Substitutions in a nanobody directed at an FMN reductase

The target was an NADPH-dependent FMN reductase from Tessaracoccus.

Target sequence: MALKLIVTSTRDSRVGDAIAQRIAPAIAEGAGREVEVLDLVDVNLPLSLEPQMPSLGNYQHATTKAWAETVASADGFVFLTPEYNGFFTAAAKNAVDTVYAEWGGKPAAIVGYGFAGANRAVPMLAQLLTNVNLEVAESSVQMPFGEALGEEGLDIDALVAPHIDALRALGAQLA

Starting nanobody, numbered sequentially like the target: QVQLQESGGGLVQAGGSLRLSCAASGNTYSIDSLGWYRQAPGKEREFVAAIDRGGSTTYADSVKGRFTISRDNAKNTVYLQMNSLKPEDTAVYYCASDLTKYWGQGTQVTVSS

All structures and effects on binding were computed predictions, and none was measured in the laboratory.

The first mutant changed the nanobody's S to A at position 33 in CDR1 and S to Y at position 56 in CDR2. S33 had rested against target F115, while S56 had hydrogen-bonded to target N119 and R120. With both substitutions in place, predicted binding rose, and this mutant became the reference, the best design so far. A33 still met F115, and Y56 lay against N119 and R120, keeping the hydrogen bond to N119. The ring may have covered more surface, although either substitution could have been responsible.

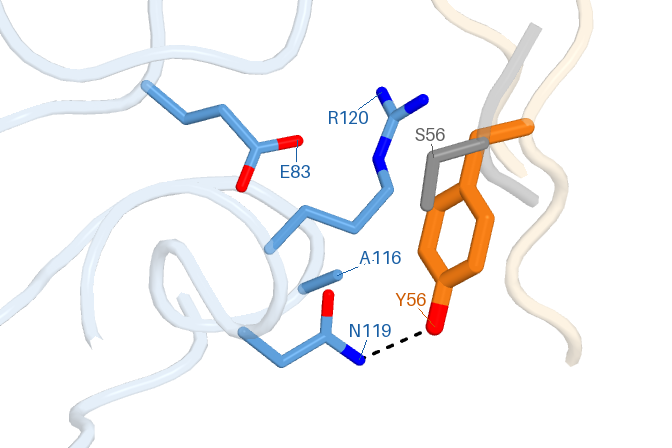
S to Y at position 56 near target N119 and R120, with the old side chain gray, the new one orange and target residues blue. These views use one predicted model apiece and draw its polar contacts as dashes; the text counts only contacts that most of the models share.

Next came T to Y at position 58 in CDR2, with D to E at 98 and L to Y at 99 in CDR3. T58 had touched target A116 and D98 target F115, while L99 only grazed target S13. Basically, the trio pushed predicted binding upward, and it joined the reference. Y58 added contact with F115, and E98 reached target G114 and F145 and hydrogen-bonded to the F115 backbone. Y99 settled among target P82, Y84, Y113, G114 and F145, hydrogen-bonding to the backbones of E83 and Y113. The longer side chains apparently filled unused space, outweighing a few contacts lost elsewhere.

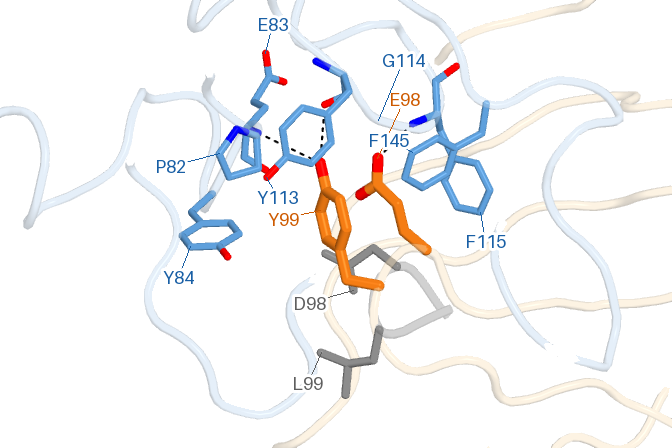
L to Y at position 99 and D to E at 98, with target P82, Y84, Y113, F115 and F145.

A single substitution, Y to H at position 99, then altered the residue in that largely aromatic pocket. Next to the reference, this mutant was predicted to bind far worse. H99 retained only the contact with target F145. Its smaller, more polar ring probably could neither fill the pocket nor reach the same backbone partners.

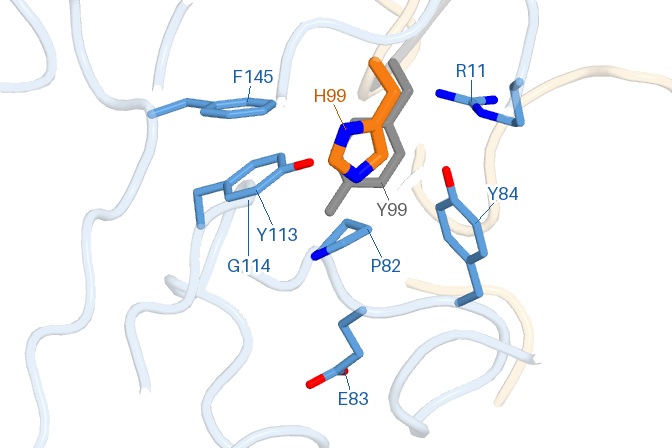
Y to H at position 99, with target P82, E83, Y84, Y113 and F145.

Another mutant combined D to S at position 32, A to L at 33 and Y to I at 99. D32 had formed a salt bridge with target R11, A33 had touched target F115, and Y99 had occupied the pocket. With these in place, predicted binding fell sharply. No reliable arrangement of the complex emerged, so the lost charge, the added bulk and the missing ring all remained possible causes.

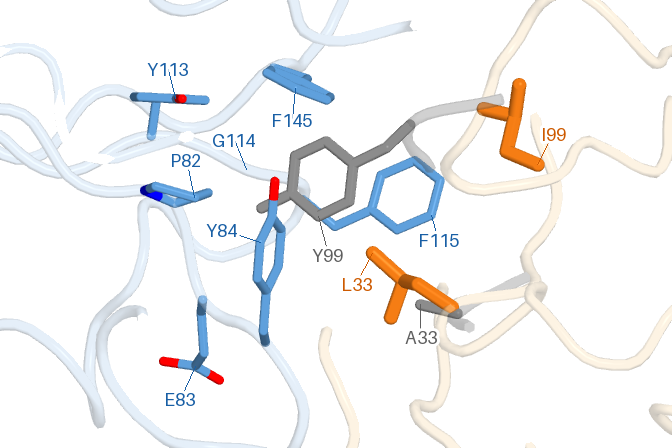
Y to I at position 99 and A to L at 33, laid onto the earlier pose near target Y84, Y113, F115 and F145.

The substitution G to I at position 35 in CDR1 replaced a residue that only brushed target F115. Basically, it drove predicted binding steeply downward. I35 did contact F115, but the nanobody shifted, and its framework residue Y37 lost contact with F115 and a hydrogen bond to target G146. Its F47 also left G146. The glycine had probably left room for the close approach of these neighbors.

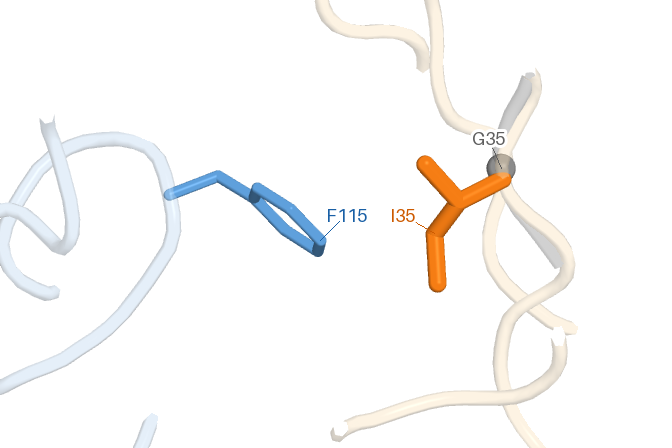
G to I at position 35 beside target F115, with the old binder laid onto the new pose.

Y to I at position 99 was then tested alone, removing the ring that lay among target P82, Y84, Y113 and F145. Next to the reference, the mutant was expected to bind worse. I99 merely skimmed target S13, and the nanobody's E98 lost its hydrogen bond to target F115. Hydrophobicity alone evidently did not replace tyrosine's shape and hydroxyl group.

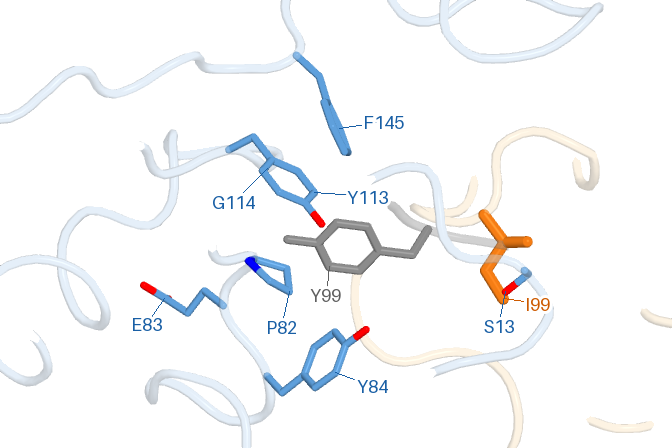
Y to I at position 99, with target S13, P82, Y84, Y113 and F145.

The same Y to I at position 99 was paired with Y to L at 56, where tyrosine had lain along target N119 and R120. With both rings replaced, modelled binding fell a long way. I99 touched target V15, L56 kept only R120, and the nanobody's D52 lost a salt bridge to R120. The drop exceeded that for isoleucine alone, suggesting that Y56 contributed, perhaps through its hydrogen bond to N119.

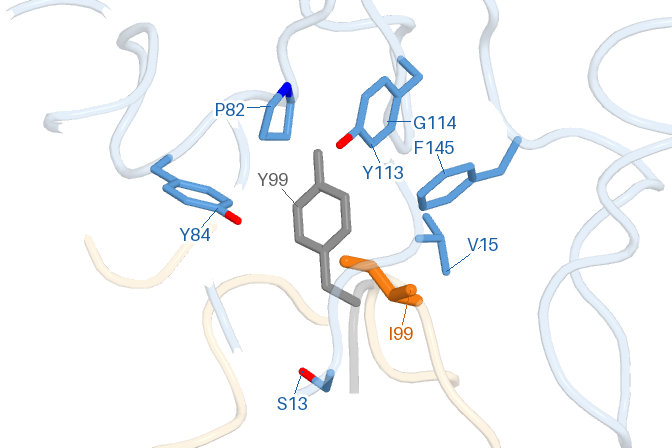
Y to I at position 99, with target S13, V15, Y113 and F145.

The following mutant carried Y to F at position 58 and S to V at 97 in CDR3. Y58 had lain against target F115 and A116, while S97 was at the fringe of target F115 and L149. Basically, the pair moved predicted binding downward. F58 preserved the ring's contacts and V97 hardly met F115, so the contacts did not explain the loss.

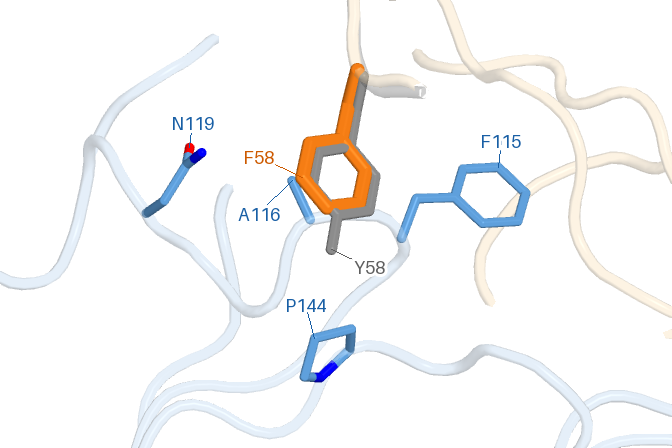
Y to F at position 58, with target F115, A116, N119 and P144.

Two acidic residues were then replaced, D to Y at position 52 in CDR2 and E to Y at 98. D52 had paired with target R120, though near the like-charged E83, and E98 had hydrogen-bonded to the target F115 backbone. Next to the reference, this mutant bound far worse in the prediction. Y52 made only glancing contacts, and Y98 touched F115 and F145 without the hydrogen bond. The nanobody's Y99 also lost target P82, E83 and Y84. The rings may have both removed useful polar interactions and disturbed the pocket's occupant.

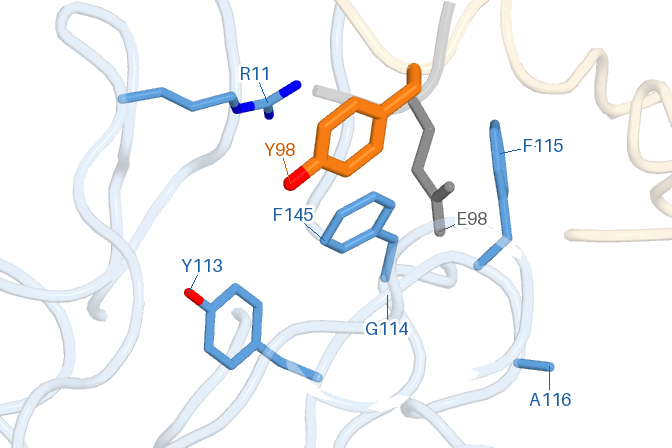
E to Y at position 98, with target G114, F115 and F145.

Another combination was G to F at position 35, Y to Q at 56 and E to L at 98. G35 had sat close to target F115, while Y56 and E98 had hydrogen-bonded to target N119 and F115, respectively. With all three in place, predicted binding fell heavily. The complex could not be modelled with confidence. Crowding at position 35 would fit the earlier isoleucine result, but it could not be separated from the other changes.

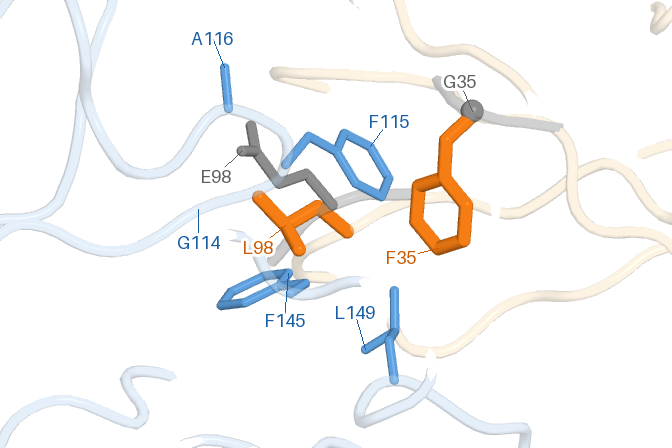
E to L at position 98 and G to F at 35, laid onto the earlier pose near target F115, F145 and L149.

The substitution T to G at position 100 in CDR3 removed a side chain that scarcely reached target S13. Basically, it pushed predicted binding upward, and the mutant became the reference. G100 lay lightly against the target loop around L149 and G150. The nanobody's Y99 traded target P82 for V15, and E98 lost its hydrogen bond to F115. The contacts gave no clear reason for the gain, although glycine may have let CDR3 bend more comfortably.

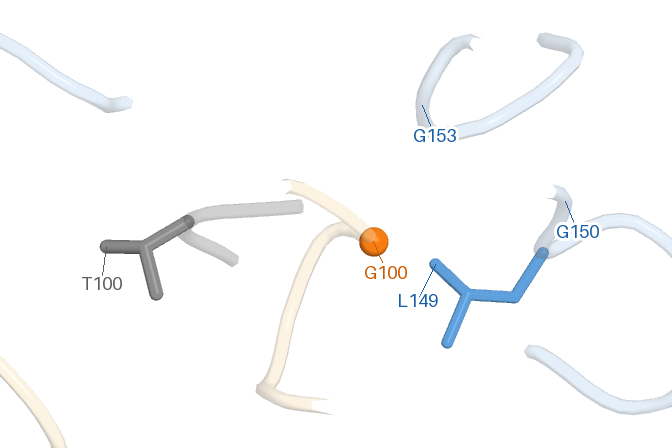
T to G at position 100 near target L149, G150 and G153, with the old binder laid onto the new pose.

Three starting residues were then restored: A to S at position 33, Y to S at 56 and Y to T at 58. A33 had touched target F115, Y56 had met N119 and R120, and Y58 now spanned F115, A116 and P144. Next to the reference, the mutant was predicted to bind much worse. S33 still met F115, but S56 kept only R120 and T58 only A116. The surface lost with the two rings was the likeliest cause, though neither was tested alone.

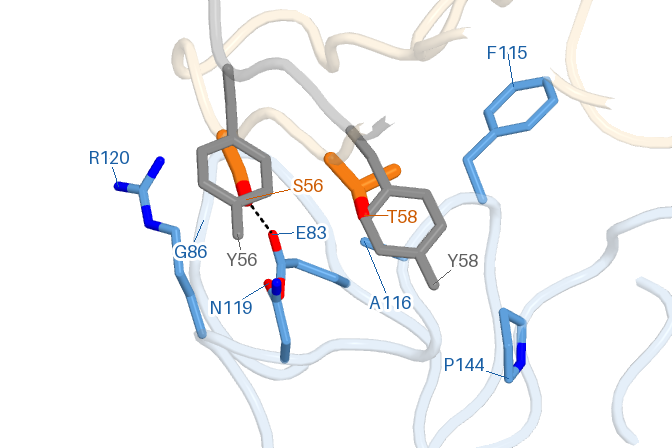
Y to S at position 56 and Y to T at 58, with target F115, A116, N119, R120 and P144.

E to D at position 98 shortened a side chain that had rested on target F115. With aspartate in place, predicted binding fell. D98 made no consistent contact with the target. Because the charge was unchanged, glutamate's extra methylene group probably supplied necessary reach.

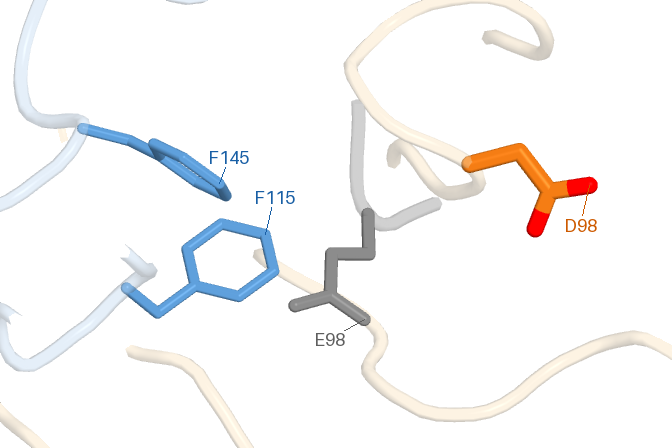
E to D at position 98, with target F115 and F145.

A further mutant combined A to S at position 50 in CDR2, Y to L at 58 and Y to F at 99. A50 and Y58 had both contacted target F115, and Y99 had lain against target V15 and F145. Basically, these substitutions sent predicted binding far downward. No trustworthy model of the complex resulted, so the loss could not be assigned to the missing hydroxyl at 99 or to either change beside F115.

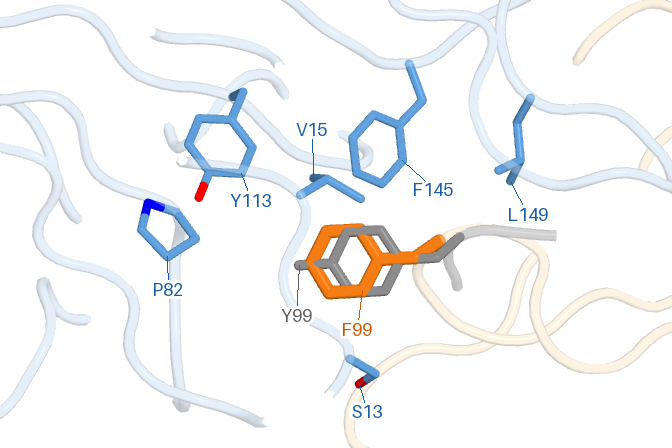
Y to F at position 99, with target V15, Y113 and F145.

Y to Q at position 58 was then joined by G to N at 100. Y58 had covered target F115, A116 and P144, while G100 had skirted the target's L149 loop. Next to the reference, this mutant was expected to bind far worse. Q58 retained only A116, and N100 found no lasting partner. A polar amide was probably a poor match for the nonpolar patch, although losing the glycine may also have mattered.

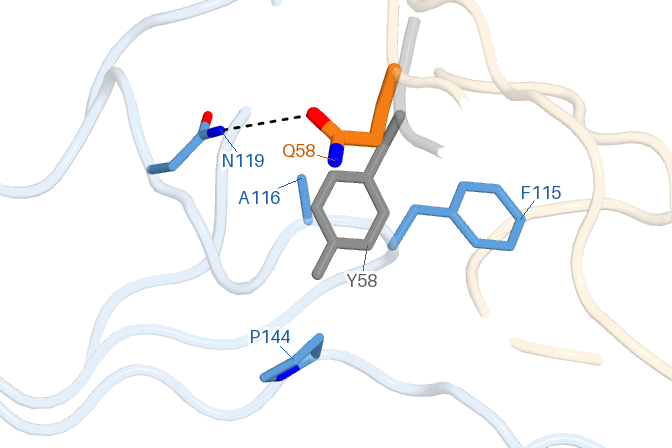
Y to Q at position 58, with target F115, A116 and P144.

The next mutant had L to Y at position 34 in CDR1, Y to V at 58 and G to S at 100. L34 and G100 had been marginal to the interface, whereas Y58 had spanned target F115, A116 and P144. With these in place, computed binding fell. Y34 and S100 remained marginal, and V58 held F115 and A116 but lost P144. Valine may have preserved part of the ring's nonpolar contact, though the accompanying substitutions clouded the comparison.

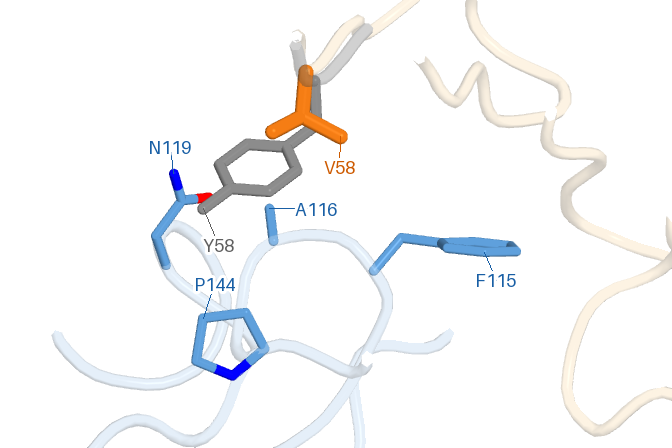
Y to V at position 58, with target F115, A116 and P144.

T to A at position 57 in CDR2 and K to G at 101 in CDR3 changed two residues with no regular target contact. Basically, the pair moved predicted binding upward, and both entered the reference. Neither new residue engaged the target, but the nanobody's E98 regained its hydrogen bond to the target F115 backbone. The effect was presumably indirect, perhaps through loop shape, and could not be credited to either substitution alone.

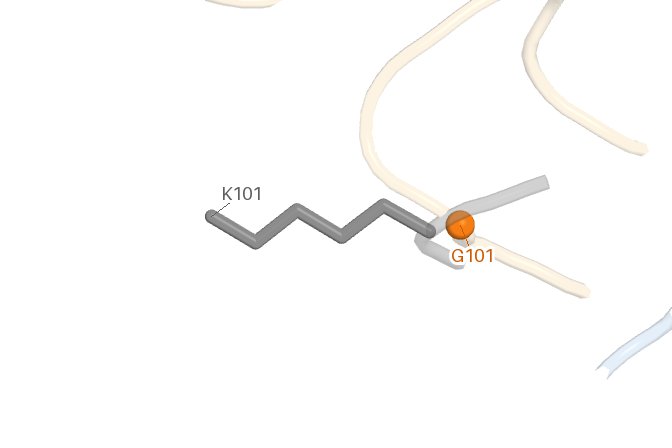
K to G at position 101, with no target residue close enough to be drawn.

That mutant was the best overall and was predicted to bind far better than the starting nanobody. It had acquired A33, Y56, A57, Y58, E98, Y99, G100 and G101.

Final sequence: QVQLQESGGGLVQAGGSLRLSCAASGNTYSIDALGWYRQAPGKEREFVAAIDRGGYAYYADSVKGRFTISRDNAKNTVYLQMNSLKPEDTAVYYCASEYGGYWGQGTQVTVSS

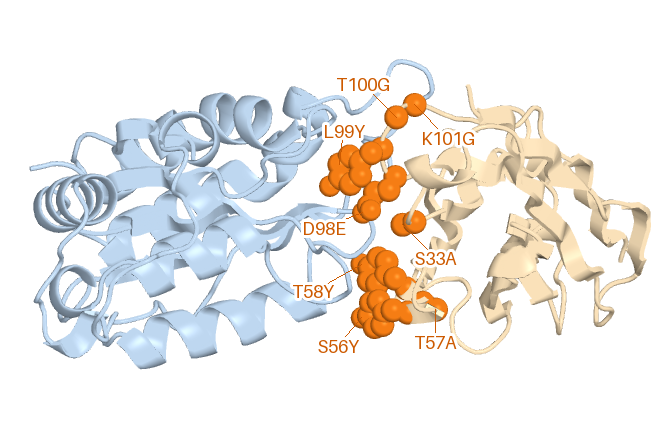
The final complex, with the target pale blue, the nanobody pale orange and side chains differing from the start as orange spheres.

The predictions favored a binder that surrounded target F115, using small residues at nanobody positions 33, 35 and 50 and aromatic rings at 37, 47 and 58. The framework, which was never varied, also held the target loop from G146 to E151 through backbone hydrogen bonds from Y37, R45, F47 and W103. Nanobody Y56 suited target N119 and R120, with D52 supplying a salt bridge to R120.

In CDR3, the predictions favored glutamate at 98, long enough to reach the target F115 backbone, and tyrosine at 99, although its firm contact had narrowed to target F145 in the final model. Glycine was favored at 100 and, less certainly, at 101. They argued against bulk at 35, a shorter acid at 98, histidine or isoleucine at 99, and combinations that gave up the tyrosines at 56 or 58.